# Design review: an antibody Fv against a Pseudovibrio monooxygenase-family protein

The binder covers a largely helical surface on an antibiotic biosynthesis monooxygenase family protein from Pseudovibrio. Hydrophobic side chains lie among charged ones here, with loops at the margins. The structures and binding effects described below all come from computation, and none has been measured.

Target sequence: MTKQALEVVEFKLKEGANRDAFMAAAHKTEAFVRGLDGFVNRTLSCSADNTWLDVVEWRDMAAAKEAGKKFMASEHVVEFCSFIDMDSTRMQHLSTHMKM

Starting Fv: VH: QVQLQQSDAELVKPGASVKISCKASGYTSPVNIWHWAKQKPEQGLEWIGYINADYGLTKYNEKFKGKATLTADKSSSTAYMQLNSLTSEDSAVYFCKRGLLGHWGQGTTLTVSS VL: DIQMTQSPASLSVSVGETVTITCRASENIEEALAWYQQKQGKSPQLLVYAADKLADGVPSRFSGSGSGTQYSLKINSLQSEDFGSYYCQHYYMNRYTFGGGTRLEIK

Folding the sequences together gives this model.
């Protein structure tokens, strides 16, 4: 039985980071992330208090882990991360038990 | 072919400031992240920080906050590192690199001597 | 802060031998680890990224391995041009820390 995996990253942007520039950087990662084996879906959201949530769905936990190994090899991913206050970051890998 | 050219070696007095440059040629990539590292004689490498030259966003190793200031000129494809209040502990070779997988520059030797 | 402990600090070996250099991270770094070679008087050159992926142009006698907190660089059948210093560096979660280095010398 293959359960999908979610990679969930919560973060705030660095002081002074421009939101439109951050979104442009996020869009530049699309082709790379979409091309990773096991990619299913990605949703990048922001709360009213400027807390961001990047949720990526993977075919299974193994695919999520393999994709992670390639993440920082992408110059676009490195640029995307340069906007993020990494001290504010919390990351989880979750197994999907129900999806409607 | 991509090449990084760093500024020439510097001999300076304690208390002075110096600005080291790193110029890229042949780059066409839109990603513009520059890293800096320090290496004292017969010692290891220390990461200083990076700058995203497109947006002026920086991250510093805490050890170098207040010591190093990273800037960049996107139009000339040049990154800069200024080192302030120099002491003999700042005597080292300093390297720059563009991108995660990019080549390091040739290094700039800084000698702080009274 | 993630500490990187690299060992050994130095090795004296002969051409043709196989060597292994290790790095230990104080936390799980999810294979976000690079290995660099630095020859005397030169800048560092990337050998391995993502723990086990060879950079373009790097000879197959080099290999990286490891996961979690333990990582290794192996050099099979050492060549004369392989002498110099070796450094690991983690880049986990957009942080960057070098290990202390390993000096590889001719015996």
């Amino acid at each position: 039985m293959t359960k999908q995996a979610l990679e969930v990253v919560e973060f705030k942007l660095k002081e002074g980071a421009n939101r439109d520039a951050f979104m442009a950087a996020a869009h530049k990662t699309e082709a790379f992330v979409r091309g990773l084996d096991g990619f299913v879906n990605r949703t990048l959201s922001c709360s009213a208090d400027n807390t961001w949530l990047d949720v990526v769905e993977w075919r299974d936990m193994a695919a999520a882990k393999e994709a992670g190994k390639k993440f920082m090899a992408s110059e676009h991913v490195v640029e995307f991360c340069s906007f993020i206050d990494m001290d504010s970051t919390r990351m989880q890998h979750l197994s999907t038990h129900m999806k409607m | 072919q991509v090449q990084l050219q760093q500024s020439d070696a510097e001999l300076v007095k304690p208390g002075a400031s110096v600005k080291i440059s790193c110029k890229a040629s042949g780059y066409t990539s839109p990603v513009n992240i520059w890293h800096w590292a320090k290496q004292k004689p017969e010692q290891g490498l220390e990461w200083i920080g990076y700058i995203n030259a497109d947006y002026g966003l920086t991250k510093y190793n805490e050890k170098f906050k207040g010591k190093a200031t990273l800037t960049a000129d996107k139009s000339s494809s040049t990154a800069y590192m200024q080192l302030n209040s120099l002491t003999s502990e700042d005597s080292a070779v300093y390297f720059c690199k563009r991108g995660l997988l990019g080549h390091w520059g040739q290094g700039t030797t800084l000698t702080v001597s009274s | 802060d993630i500490q990187m402990t690299q060992s050994p600090a130095s090795l004296s070996v002969s051409v043709g031998e196989t060597v292994t250099i290790t790095c230990r991270a104080s936390e799980n770094i999810e294979e976000a680890l690079a290995w660099y070679q630095q020859k005397q008087g030169k800048s560092p050159q990337l050998l391995v990224y993502a723990a086990d992926k060879l950079a373009d142009g790097v000879p197959s006698r080099f290999s990286g391995s490891g996961s979690g907190t333990q990582y290794s660089l192996k050099i099979n059948s050492l060549q004369s041009e392989d002498f110099g210093s070796y450094y690991c560096q983690h880049y986990y979660m957009n942080r960057y820390t070098f290990g202390g280095g390993t000096r590889l010398e001719i015996k």

Numbering is sequential along each chain and follows no antibody scheme. Binder residues are marked heavy-chain or light-chain, and unmarked residues belong to the target.

In the starting model, CDR-H1 lies against E75, H76, V78 and E79, while CDR-H2 covers K14, A17, A21, S82 and F83. CDR-H3 sits near M72 and A73, and CDR-L3 reaches M72, C81, M86, D87 and T89. Each round mutates the current lead, initially this Fv, and is compared with it.

## 1. Heavy-chain I33F

Introduced into this binder, heavy-chain I33F is a large setback for predicted binding. The CDR-H1 isoleucine rests against V78 and E79, but with phenylalanine the complex cannot be modelled reliably. A rigid ring may be too bulky for the space beside the target helix. The lead keeps isoleucine.

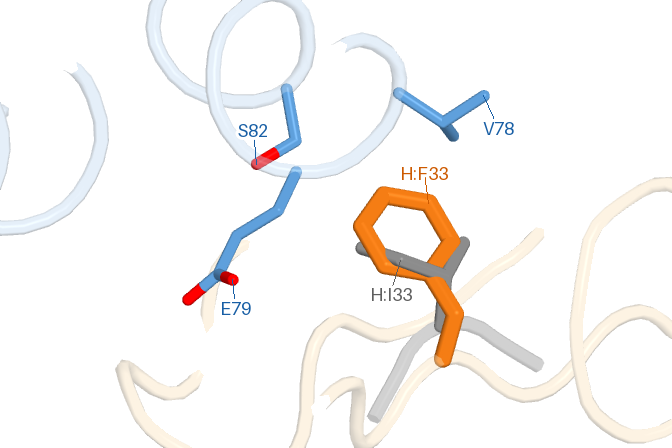
Heavy-chain I33F near V78, E79 and S82, with the old side chain in gray, the new one in orange and target residues in blue. Here and below, any dashes link polar atoms that lie close in one sampled model; the description keeps to bonds found in a majority of the models.

## 2. Heavy-chain P30D

In the heavy-chain P30D variant, the modelled interaction with the target is strengthened. Proline at this CDR-H1 position simply leans on H76, whereas aspartate hydrogen-bonds to it and forms a salt bridge with K28. A short acidic side chain appears to suit these polar neighbours, outweighing a lost contact between light-chain Y49 and A73. The variant becomes the current lead.

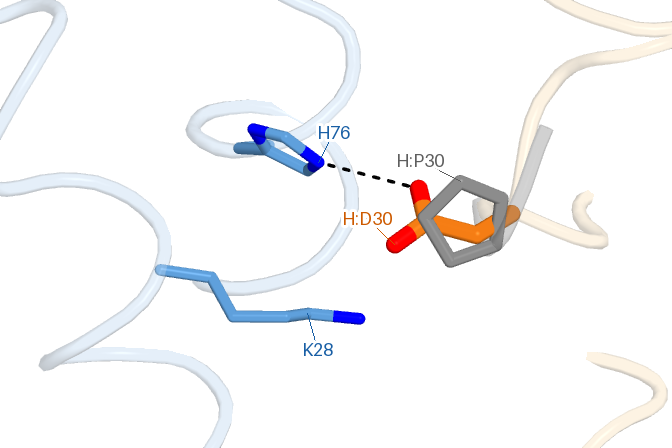
Heavy-chain P30D with target residues K28 and H76.

## 3. Light-chain Y96S

For light-chain Y96S, the computed verdict is neutral for binding. The CDR-L3 tyrosine only grazes M72, and serine has no consistent contact with the target. The ring probably contributes little to the interface. The mutation is not carried forward.

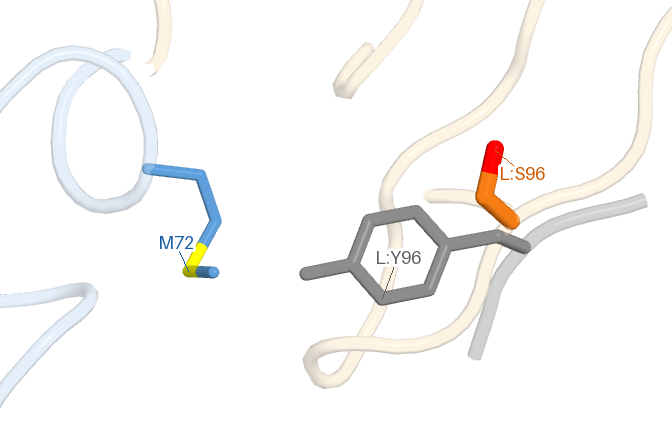
Light-chain Y96S beside target residue M72.

## 4. Light-chain R95K

Predicted affinity is essentially unaltered by light-chain R95K. The CDR-L3 arginine forms a salt bridge with D87, while lysine keeps the charge but finds no lasting partner. The bridge may be worth little, as is common when water competes for charged groups. Arginine stays.

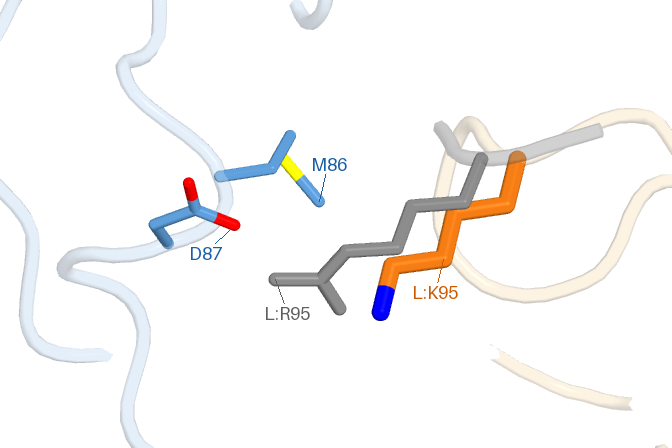
Light-chain R95K near target residues M86 and D87.

## 5. Heavy-chain L101F

Heavy-chain L101F is an improvement for predicted binding. Leucine and phenylalanine at this CDR-H3 position both just brush A73, and heavy-chain V31 loses contact with H76, so the contacts do not explain the gain. The ring could be supporting the loop or the pairing of the two chains, but that is conjecture. This variant is the new lead.

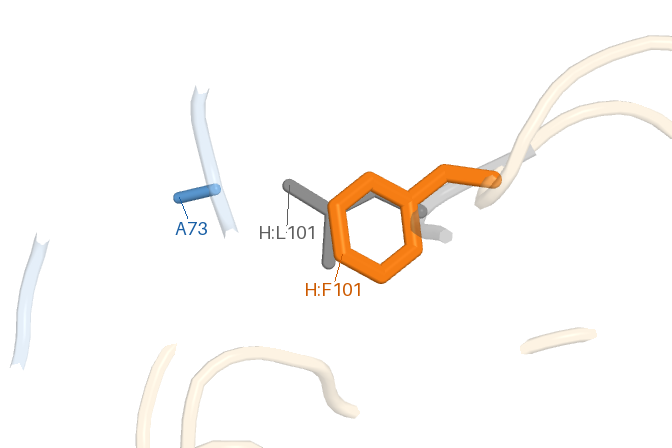
Heavy-chain L101F beside target residue A73.

## 6. Heavy-chain L57F

With heavy-chain L57F, the modelled interaction is greatly weakened. In the current lead, this CDR-H2 leucine fits against K14, A17 and F83. Phenylalanine keeps A17 and F83 but loses K14.

CDR-H1 changes too. Heavy-chain S29 loses its hydrogen bond to E75, heavy-chain D30 trades its K28 salt bridge for a backbone hydrogen bond, and heavy-chain V31 shifts from E79 to H76. The larger ring seems to alter how the whole heavy chain sits. Leucine is retained.

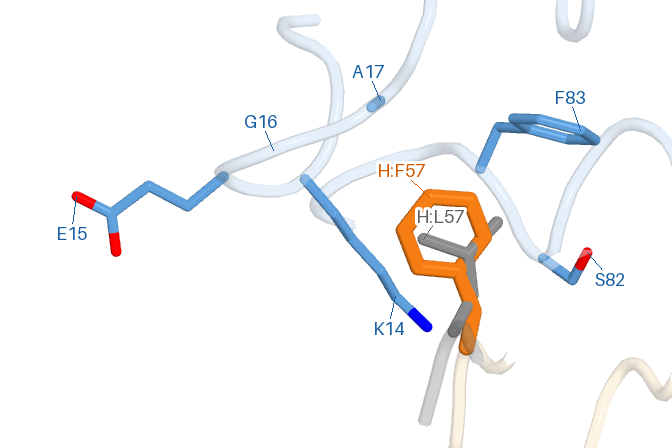
Heavy-chain L57F among target residues including K14, A17, S82 and F83.

## 7. Light-chain E31Y + Y91H

The computed verdict on light-chain E31Y + Y91H is neutral for binding. In CDR-L1, tyrosine stays against K69 but cannot make the glutamate's salt bridge. In CDR-L3, histidine keeps the contact with M72 and adds a hydrogen bond to its backbone.

Elsewhere, heavy-chain N52 switches its hydrogen bond from S82 to E79, heavy-chain D30 loses its K28 salt bridge, and heavy-chain I33 leaves V78. Gains and losses may cancel, but the two mutations cannot be judged separately. Neither is kept.

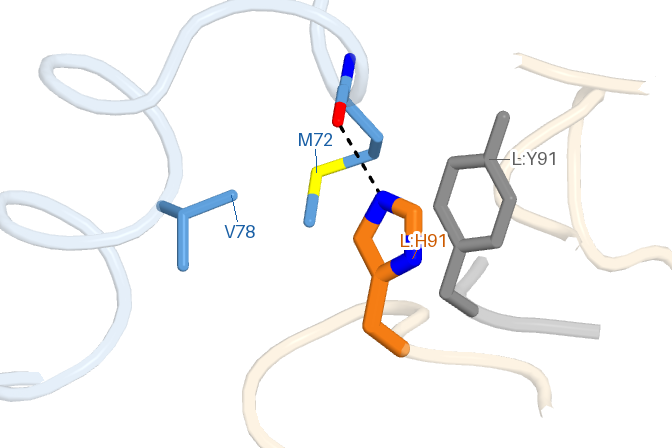
Light-chain Y91H with target residues M72 and V78.

## 8. Heavy-chain Y50T

Predicted affinity is compromised by heavy-chain Y50T. The CDR-H2 tyrosine lies against S82 and hydrogen-bonds to K14. Threonine also has a hydroxyl but is presumably too short to reach either residue. Light-chain N94 loses its hold on C81 as well, suggesting that the ring helps organize the adjacent CDR-L3. The lead is unchanged.

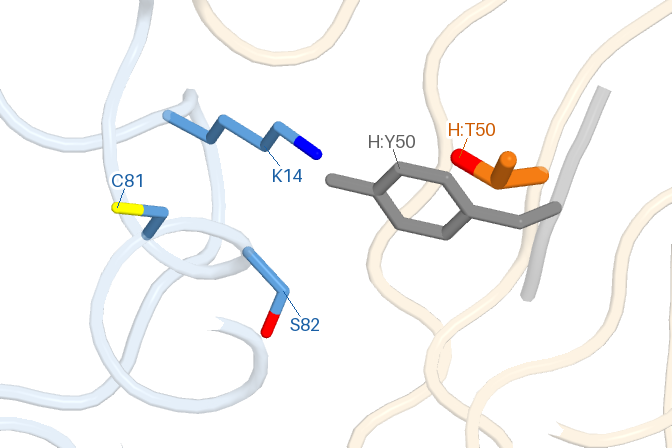
Heavy-chain Y50T near target residues K14, C81 and S82.

## 9. Light-chain N94R

Introducing light-chain N94R is a setback for predicted binding. The CDR-L3 asparagine touches C81 and M86 and hydrogen-bonds to the C81 backbone. Arginine instead bonds to the backbone of F71 and M72, and lies along M72, V77, V78, C81 and M86. Heavy-chain L100 also gains contacts, while heavy-chain S29 loses its bond to E75.

A longer contact list is no guarantee of a better design. One plausible cost is burying a positive charge among hydrophobic side chains. The lead keeps asparagine.

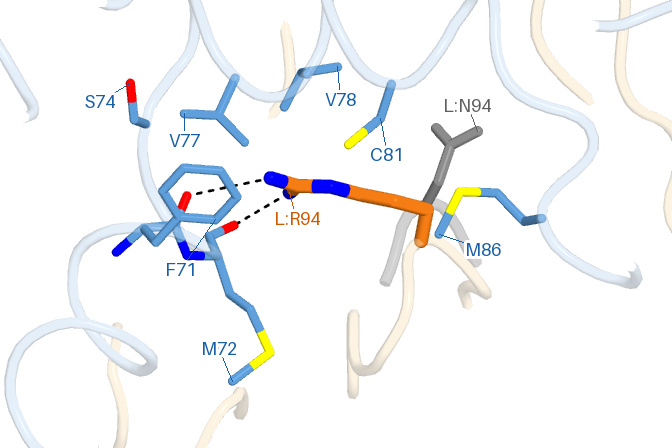
Light-chain N94R among target residues including F71, M72, V77, V78, C81 and M86.

## 10. Heavy-chain I33R

In the heavy-chain I33R variant, the predicted interaction is greatly weakened. Isoleucine's fit against V78 and E79 gives way to a complex with no dependable arrangement. Although E79 could in principle pair with arginine, this result and the phenylalanine one both suggest too little room for a large side chain. The mutation is dropped.

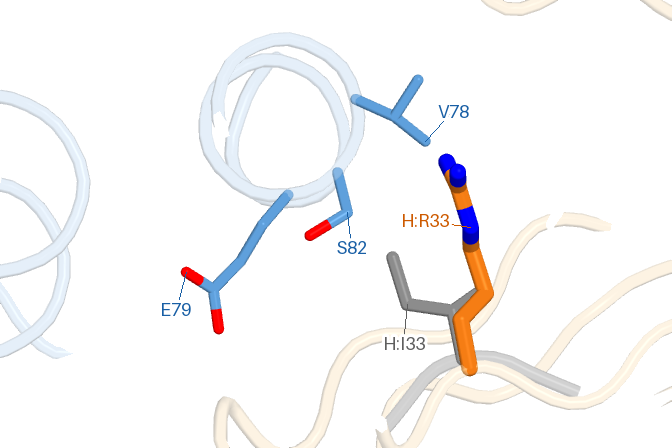
Heavy-chain I33R laid onto the earlier design's pose, with target residues V78, E79 and S82.

## 11. Heavy-chain I33V

Heavy-chain I33V is computed to be destabilizing for binding, though less severely than the larger replacements. Valine, one carbon smaller, keeps V78 but no longer reaches E79. CDR-H1 also loses the links from heavy-chain S29 to E75 and from heavy-chain D30 to K28 and H76, and new contacts around M72 and A73 do not compensate.

The position appears sensitive to size in both directions, with isoleucine filling the space and perhaps setting the loop's placement. Isoleucine stays.

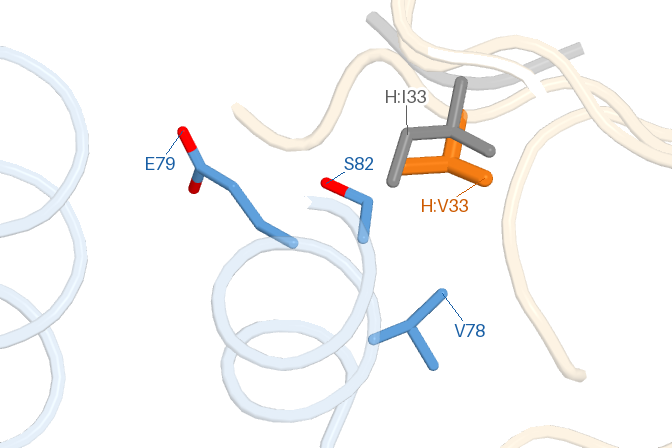
Heavy-chain I33V with target residues V78, E79 and S82.

## 12. Light-chain M93F + N94E

Predicted affinity is improved by light-chain M93F + N94E, both in CDR-L3. Methionine touches M86 and T89, whereas phenylalanine lies against T89 and M91, reaching a target strand. Glutamate keeps the asparagine's contacts with C81 and M86, but its hydrogen bond goes to the backbone of S82 in place of C81.

The ring may cover the hydrophobic M91 well, and the acid may benefit from nearby K14. Neither mutation is tested alone, so the credit belongs to the pair. Both enter the lead.

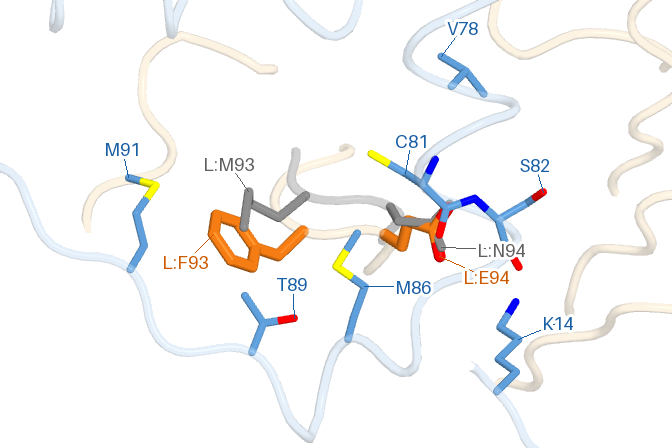
Light-chain M93F + N94E among target residues including K14, C81, S82, M86, T89 and M91.

## 13. Heavy-chain L100F

Heavy-chain L100F is a neutral change for predicted binding. The CDR-H3 leucine touches M72, while phenylalanine makes no persistent target contact, and heavy-chain D30 loses its hydrogen bond to H76. Neither interaction seems indispensable here, and the added bulk brings no evident benefit. The lead keeps leucine.

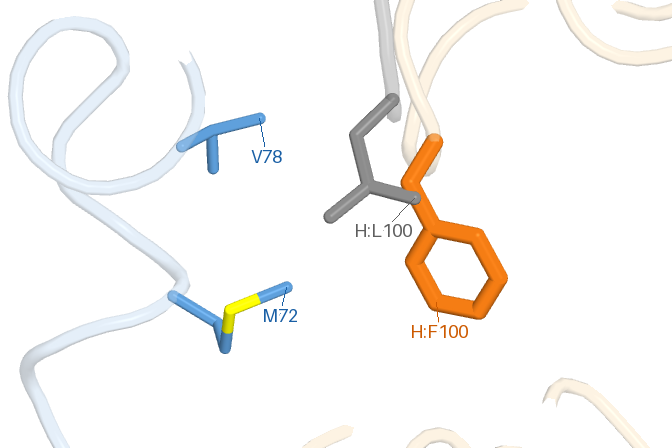
Heavy-chain L100F near target residues M72 and V78.

## 14. Heavy-chain V31Y + light-chain E94L

In the heavy-chain V31Y + light-chain E94L variant, the modelled interaction is greatly weakened. The CDR-H1 valine spans E75 and E79, but tyrosine contacts only E75. In CDR-L3, leucine adds V78 to the contacts with C81 and M86, yet cannot hydrogen-bond to the S82 backbone. Heavy-chain S29 and D30 also lose their links to E75 and K28, respectively.

Crowding in CDR-H1, the loss of a polar anchor in CDR-L3, or both could be responsible. Neither mutation is carried forward.

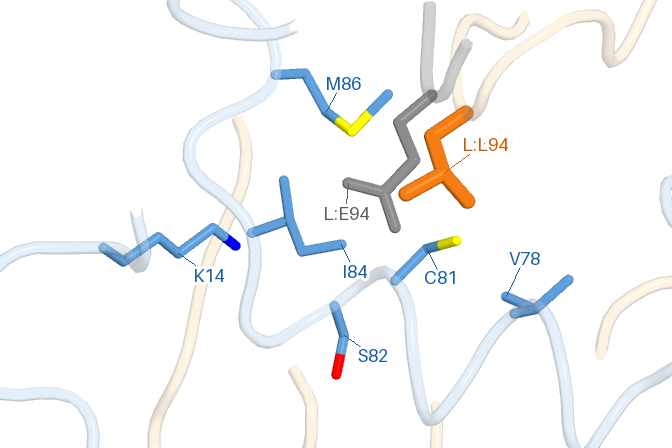
Light-chain E94L among target residues including V78, C81, S82 and M86.

## 15. Heavy-chain Y50H

The computed verdict on heavy-chain Y50H is destabilizing for binding. Histidine is aromatic and can form hydrogen bonds, but it holds neither K14 nor S82. Light-chain E94 gains a salt bridge with K14, and light-chain F93 takes over its contact with C81, without making up the loss. As with threonine, the likely shortfall is reach. Tyrosine stays.

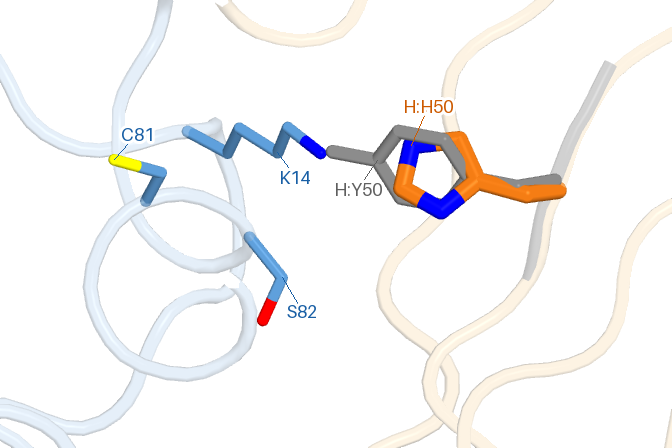
Heavy-chain Y50H near target residues K14, C81 and S82.

## The resulting design

The best design is the lead from round 12, carrying heavy-chain P30D + L101F and light-chain M93F + N94E. It is predicted to bind far better than the starting Fv, and its interface is modelled with confidence.

Final Fv: VH: QVQLQQSDAELVKPGASVKISCKASGYTSDVNIWHWAKQKPEQGLEWIGYINADYGLTKYNEKFKGKATLTADKSSSTAYMQLNSLTSEDSAVYFCKRGLFGHWGQGTTLTVSS VL: DIQMTQSPASLSVSVGETVTITCRASENIEEALAWYQQKQGKSPQLLVYAADKLADGVPSRFSGSGSGTQYSLKINSLQSEDFGSYYCQHYYFERYTFGGGTRLEIK

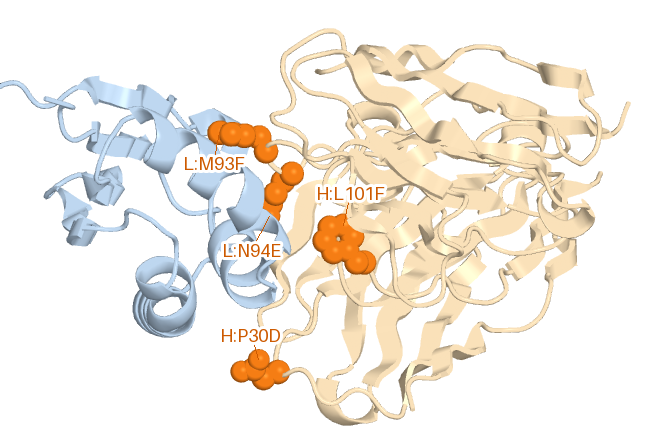
The whole final complex, with the target in pale blue, the binder in pale orange and the side chains that differ from the start as orange spheres.

## What this target wants from a binder

The predictions favor a close fit along the helical stretch from E75 to F83 and beside K14. Heavy-chain I33 is the most clearly constrained position, needing a medium-sized, branched hydrophobic side chain against V78 and E79. Heavy-chain Y50 supplies a long ring and hydroxyl for S82 and K14, and heavy-chain L57 fits K14, A17 and F83 better than a ring does.

Around this core, the models prefer aspartate at heavy-chain 30, facing K28 and H76. They also favor phenylalanine and glutamate together at light-chain 93 and 94, covering C81, S82, M86, T89 and M91. Phenylalanine at heavy-chain 101 helps for reasons the contacts leave open. Light-chain 95 and 96 and heavy-chain 100 each tolerate the one replacement tried.

The predictions argue against larger or smaller side chains at heavy-chain 33, shorter ones at heavy-chain 50, phenylalanine at heavy-chain 57, arginine at light-chain 94, and the pairing of heavy-chain V31Y with light-chain E94L. On this surface, they favor matching size and polarity to each site over simply adding bulk or contacts.